# Mutations in a nanobody designed against a DUF302 protein

The starting design was a nanobody (VHH) modelled against a largely helical surface of a DUF302 domain-containing protein from a Dehalococcoidia bacterium.

Target sequence: MSSSPVLQFRIDLPFAAAEEAVRAALAVEGFGILTEVNVAAVFKSRLGLDTPPQKLLGACNPDLAHASLEAEPSVGAFLPCGVALREGEAPGQTLVALQNPALLAGMFSTPGLETPSLDATTRLTRALSSIGSPV

Starting nanobody: QVQLQESGGGLVQAGGSLRLSCAASGSVSSIKLLGWYRQAPGKQRELVAVILDDRTGYADSVKGRFTISRDNAKNTVYLQMDSLRPEDTAVYYCNAISRLRRLSSYWGQGTQVTVSS

In silico complex, binder last:
Amino acid sequence: MSSSPVLQFRIDLPFAAAEEAVRAALAVEGFGILTEVNVAAVFKSRLGLDTPPQKLLGACNPDLAHASLEAEPSVGAFLPCGVALREGEAPGQTLVALQNPALLAGMFSTPGLETPSLDATTRLTRALSSIGSPV
Amino acid sequence: QVQLQESGGGLVQAGGSLRLSCAASGSVSSIKLLGWYRQAPGKQRELVAVILDDRTGYADSVKGRFTISRDNAKNTVYLQMDSLRPEDTAVYYCNAISRLRRLSSYWGQGTQVTVSS
């Protein structure tokens, strides 16, 4: 198991195209996007700051979410699975950070949470590996 | 380079069906993901369906009504659209995500689907 709280990937696509690819890759693994925050827009509107593109997505696989919440209702504080996209340092590059469900499950030590969390980690890793490289 | 050619759009009454086709040519062996997107007037382009190998994914709004499939012999991906509704009216685009040396995203020209009530 990874000990990192996040799983990180590099996608060699510009931000908008990378987001489209991420959404598609997650969809083939059964993850839909339930929530979205345009961070650059929020910083501009609330703080007057111009920042590079950054978006926070909440990804949900309903079967895994249901199993997790049945096992440990308080895990809902960490759902939906966080997927953070930001502009990379090189042109045409986007960075993606995924919540690490297996690590989070370990924090609860709840019987029944480990299996759906490992499954989520496997699917999220497979999705992002199909369009990017771990960093 | 990958080229994508869509066909099969048109006008159909609500409750009807259409089948969209997207023929891929060029460096087709490098394609990782194939999908259908749609864009209605005044809205952002949205994912409709995607296929990677034998795995498929769908937008919630089309689950149970639309089916994506692939014919590898013809390098063609299909979108079977059943039980069409007026809100399915949009330009439908084929997309391919290809990885040869670099990851690249390719789009077709789009095909109009209009569902009358």

All structures and effects on binding were computed, so they are plausible estimates rather than measurements. Residues are numbered sequentially along each chain, not by an antibody scheme.

Three framework residues met target E20: R45 formed a salt bridge, Y37 hydrogen-bonded to its backbone, and W107 lay against it. Binder L47, V50 and L52 covered target A24 and V28 on the same helix. In CDR2, R55 paired with target E29, close to the like-charged target R126. In CDR3, L103 rested on target L13 and I131, and R99 hydrogen-bonded to the backbone of target G132. Each mutant was compared with its parent sequence, the best design up to that point.

## L to Y at position 52, R to G at position 99

Binder L52 had touched target V28, and R99 had bonded to target G132. Together the mutations were predicted to be neutral, and the parent sequence stayed. Y52 added target S130 and binder L33 gained target I131, perhaps offsetting the contact lost at position 99.

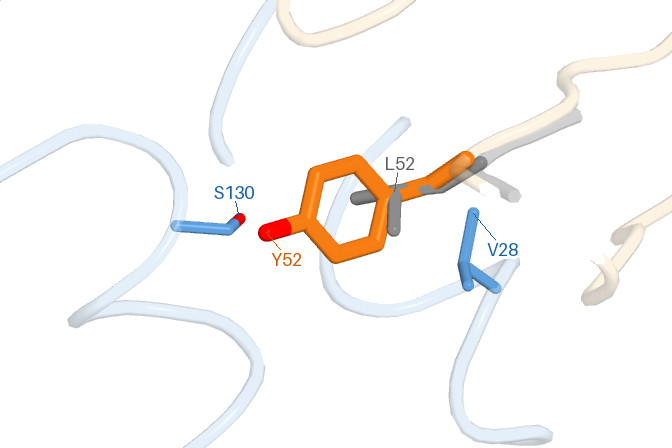
L to Y at position 52, with the old side chain gray, the new one orange, and target V28 and S130 blue. Each close-up shows one of several predicted models, with close polar atoms joined by dashes; only those that persist from model to model count as bonds in the text.

## L to P at position 100, S to R at position 104

In CDR3, L100 had no stable target contact and S104 grazed target L13. This mutant was a predicted loss. Neither new residue engaged the target, so contacts did not explain the result.

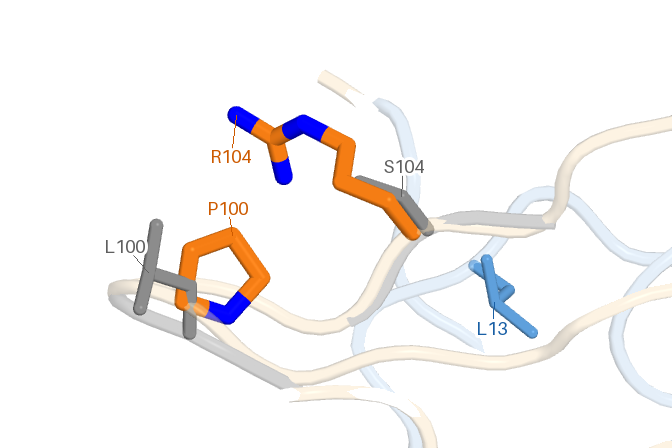
L to P at position 100 and S to R at position 104, with target L13.

## R to T at position 99, L to R at position 103

These residues had tied CDR3 to target G132, L13 and I131. Replacing both was predicted to be strongly deleterious, leaving no reliable binding pose. A charge on the hydrophobic patch may have been costly, but neither mutation was isolated.

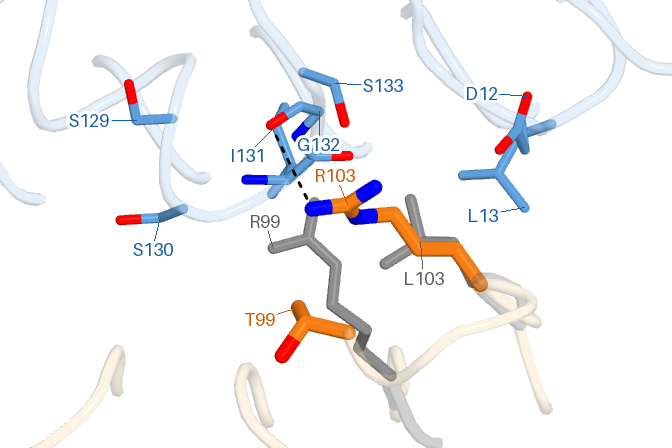
R to T at position 99 and L to R at position 103, with target L13, I131 and G132.

## L to F at position 33

L33, in CDR1, had only brushed target V28, S130 and I131. Phenylalanine was expected to hurt. It contacted all three plus A25, and binder K32 reached target S130, but binder R99 lost its hydrogen bond. The rigid ring may have fitted poorly despite the added contacts.

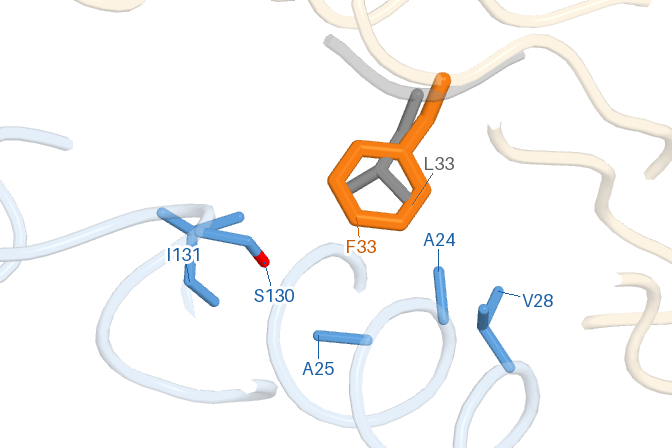
L to F at position 33, with target A25, V28, S130 and I131.

## R to N at position 55

Binder R55 had formed the salt bridge to target E29. The mutation was predicted to be deleterious. N55 only skimmed target V28, and binder R99 lost its hydrogen bond. A short, uncharged amide probably could not replace the ion pair.

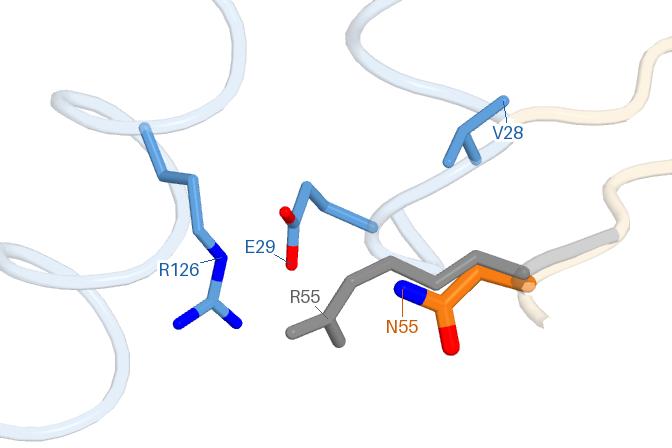
R to N at position 55, with target V28, E29 and R126.

## L to R at position 52

Binder L52 had leaned on target V28. Arginine was predicted to be neutral and was not kept. It contacted target V28 and S130 and paired with E29, while binder V50 gained target A27. Repulsion from nearby target R126 may have cancelled the benefit.

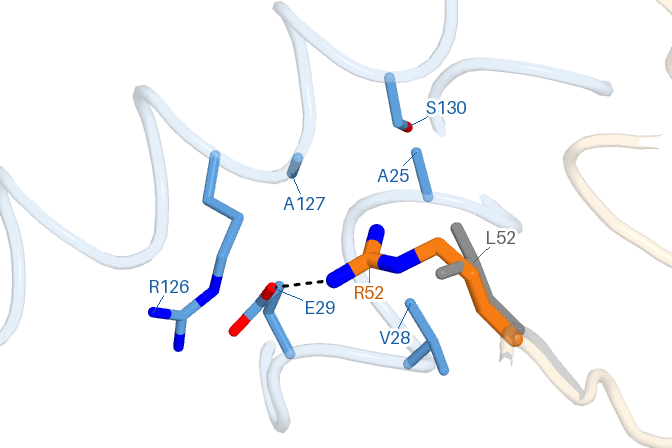
L to R at position 52, with target V28, E29, R126 and S130.

## L to G at position 103

This mutation removed the side chain spanning target L13 and I131. The result was a predicted loss. The nanobody shifted, gaining contacts with target S130, A25 and L13 through other residues, but losing both polar bonds to target E20 and the contact between binder V50 and target V28. The leucine probably helped hold the original orientation.

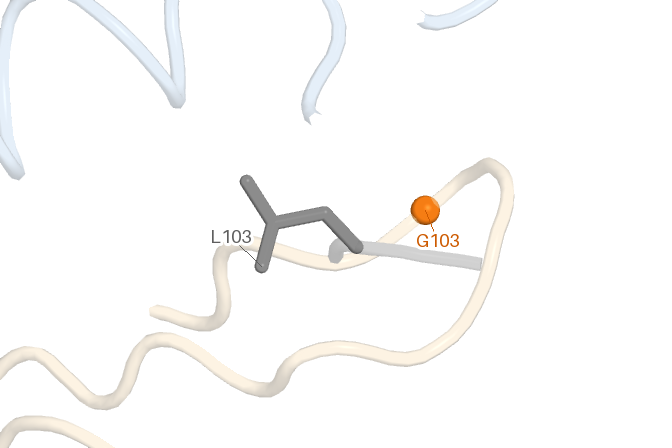
L to G at position 103, with the old binder laid onto the new pose.

## R to S at position 55

Serine replaced the arginine paired with target E29. The predicted loss was large, and no credible pose emerged. Serine lacks the charge and reach for that salt bridge, although the contacts did not show why it fared worse than asparagine.

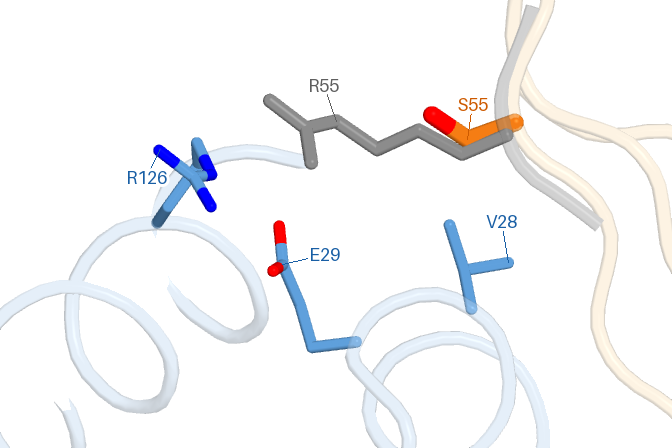
R to S at position 55, with target V28, E29 and R126.

## G to Y at position 57, R to K at position 99

Binder G57 had lightly touched target A27 and V28, while R99 bonded to target G132. The pair was expected to hurt severely, and the nanobody could not be placed reliably. Tyrosine may have crowded the helix, though the lysine could also have contributed.

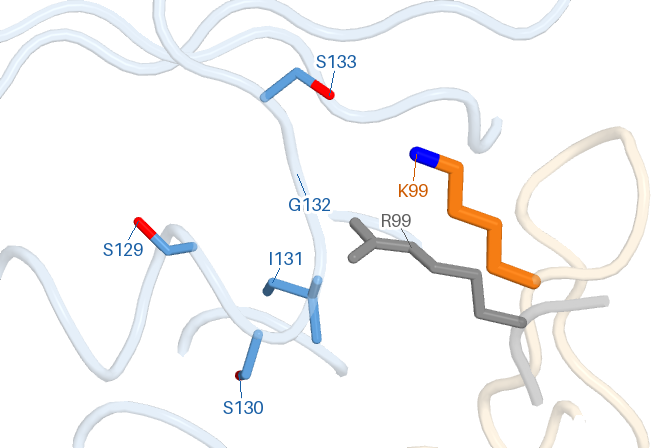
R to K at position 99, with target S129 through S133.

## R to G at position 55, L to E at position 103

Binder R55 had engaged target E29, and L103 had covered target L13 and I131. This mutant was predicted to be highly deleterious, with no dependable pose. It plausibly suffered both from losing a salt bridge and from bringing a carboxylate to a nonpolar patch.

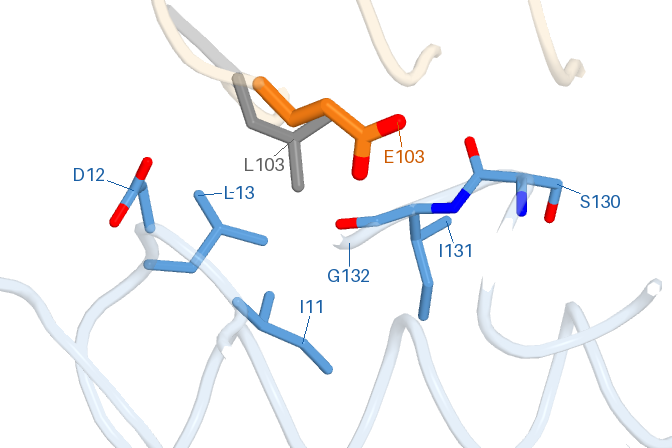
L to E at position 103, laid onto the parent's pose, with target D12, L13 and I131.

## R to F at position 55, T to W at position 56

Beside the bridge from binder R55 to target E29, T56 had grazed target A27 and V28. The two aromatics brought a large predicted loss and an uncertain pose. The missing charge, the added bulk, or both may have been responsible.

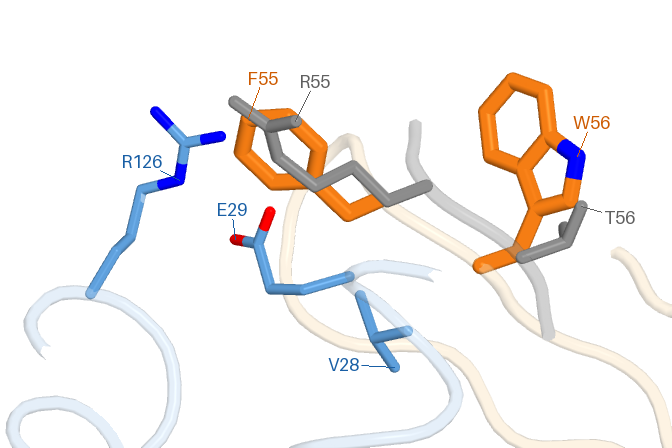
R to F at position 55 and T to W at position 56, with target V28, E29 and R126.

## I to V at position 51, R to S at position 55

Binder I51 had marginal contact with target V28, and R55 paired with target E29. The combination was expected to hurt greatly and gave no trustworthy pose. Serine alone had done the same, so valine offered no evident rescue.

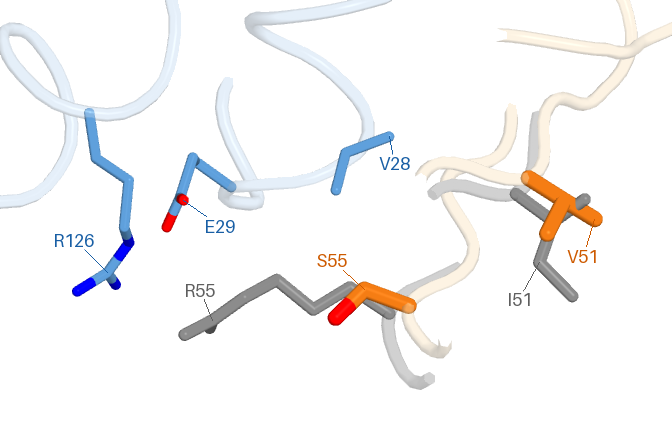
I to V at position 51 and R to S at position 55, with target V28, E29 and R126.

## D to E at position 54, L to P at position 103

Binder D54 had no lasting target contact, whereas L103 sat on target L13 and I131. A large predicted loss followed, with the pose unresolved. Proline may have distorted CDR3 and covered less of the patch, although it was not tested alone.

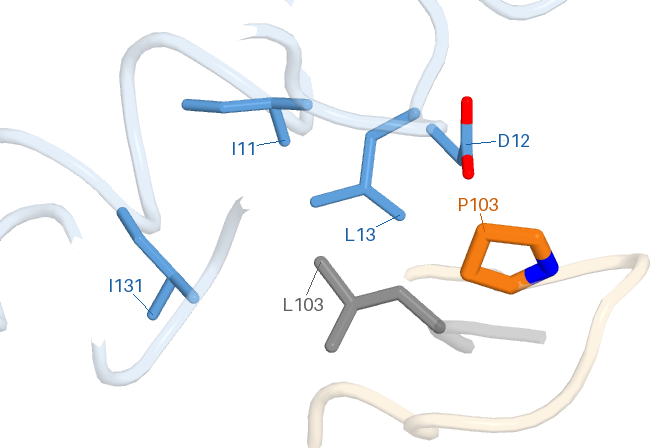
L to P at position 103, with target L13 and I131.

## V to W at position 50, L to F at position 103

Binder V50 had fitted against target A24 and V28, and L103 against target L13 and I131. Enlarging both was predicted to be strongly deleterious. No reliable complex was obtained, possibly because tryptophan was too bulky to lie against the helix.

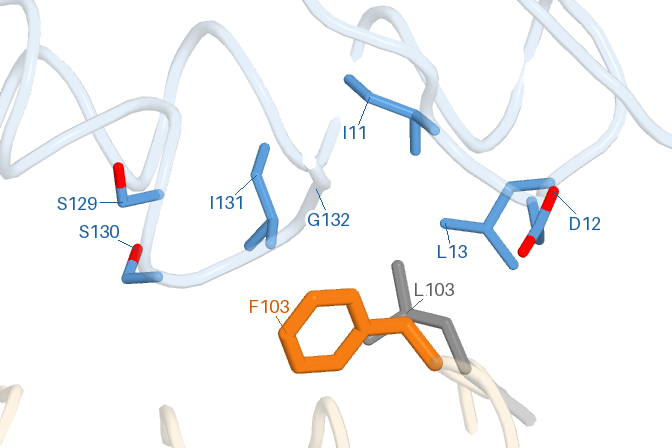
L to F at position 103, laid onto the parent's pose, with target L13 and I131.

## V to I at position 50, R to T at position 99

Binder V50 had contacted target A24 and V28, and R99 had reached target G132. The mutant was a large predicted loss, without a convincing pose. Space at position 50 may have been tight, or threonine may have altered CDR3.

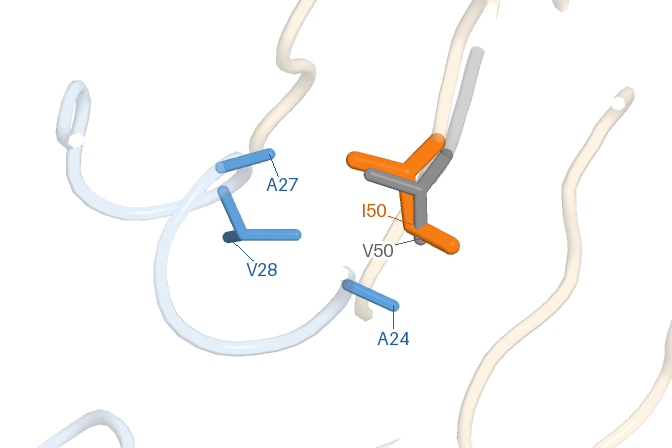
V to I at position 50, with target A24, A27 and V28.

## L to M at position 33

Binder L33 had made only glancing contact with target V28, S130 and I131. Methionine was predicted to be beneficial, and this mutant became the parent sequence. M33 settled against target A24 and binder L52 gained target S130, although binder R99 lost its hydrogen bond. A flexible, unbranched chain probably suited this space better than leucine or phenylalanine.

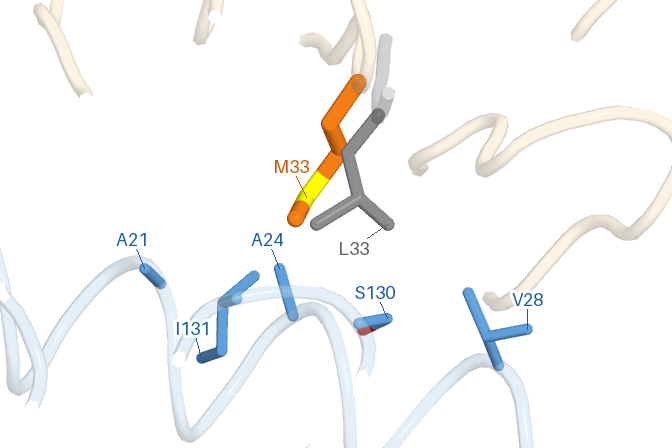
L to M at position 33, with target A21, A24 and V28.

## T to L at position 56, I to L at position 97

In the new parent sequence, T56 brushed target A27 and V28, and I97 rested on target A21. The pair was a predicted gain, and both mutations were carried forward. L56 remained peripheral, while L97 engaged target L13 and I131, the latter no longer held by binder L103. This repacking may explain the gain, but the two mutations were not separated.

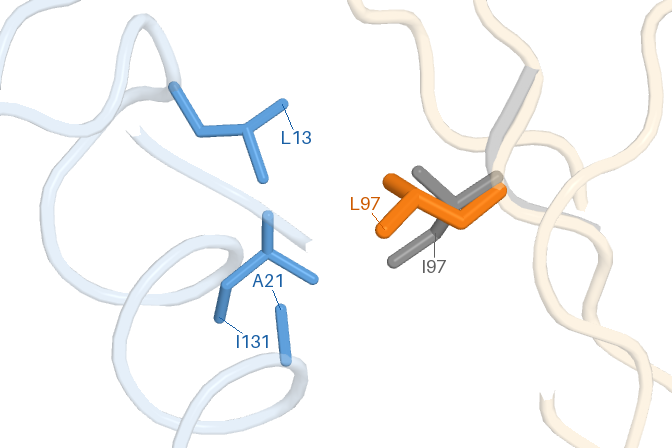
I to L at position 97, with target L13, A21 and I131.

## R to Q at position 55, L to F at position 103

Binder R55 now lay against target V28 and R126 while pairing with E29, and L103 touched target L13. The mutations were predicted to be deleterious and were dropped. Q55 kept only target V28. F103 reached target L13 and I131, but binder L97 lost I131 and binder M33 lost a contact with target A21. The missing salt bridge likely contributed, and the ring may have displaced its neighbours.

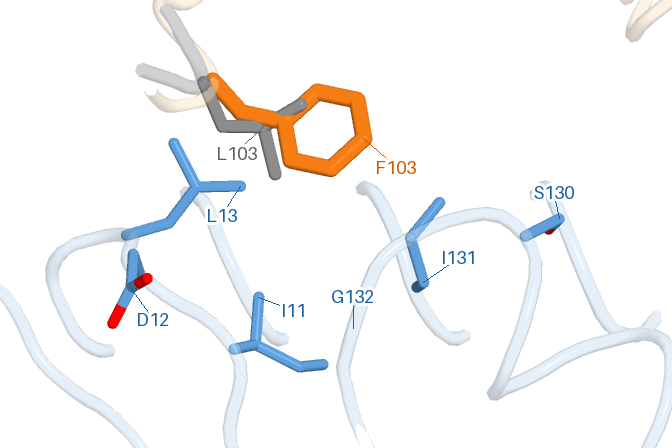
L to F at position 103, with target L13 and I131.

## The final design

The best design carried L to M at position 33, T to L at position 56 and I to L at position 97. It was a large predicted gain over the start, with a confidently modelled interface.

Final nanobody: QVQLQESGGGLVQAGGSLRLSCAASGSVSSIKMLGWYRQAPGKQRELVAVILDDRLGYADSVKGRFTISRDNAKNTVYLQMDSLRPEDTAVYYCNALSRLRRLSSYWGQGTQVTVSS

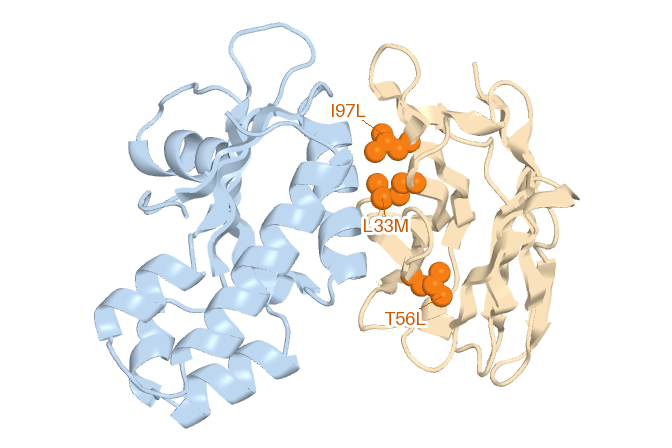
The final complex, with the target pale blue, the binder pale orange and the mutated side chains as orange spheres.

The predictions favored a hydrophobic interface flanked by two salt bridges. Binder R45, supported by Y37 and W107, held target E20, and binder R55 held target E29. Between them, binder M33, L47, V50 and L52 covered target A21, A24, A25 and V28, with flexible methionine preferred at position 33 and some latitude at position 52. Binder leucines 97 and 103 suited the patch formed by target L13 and I131.

The predictions argued against replacing R55 or L103, since every mutant that did so fared worse, and against phenylalanine at position 33. Larger residues at positions 50 and 57 were also suspect, though tested only alongside other mutations. The hydrogen bond from binder R99 appeared dispensable, but no mutant replacing that residue brought a predicted gain.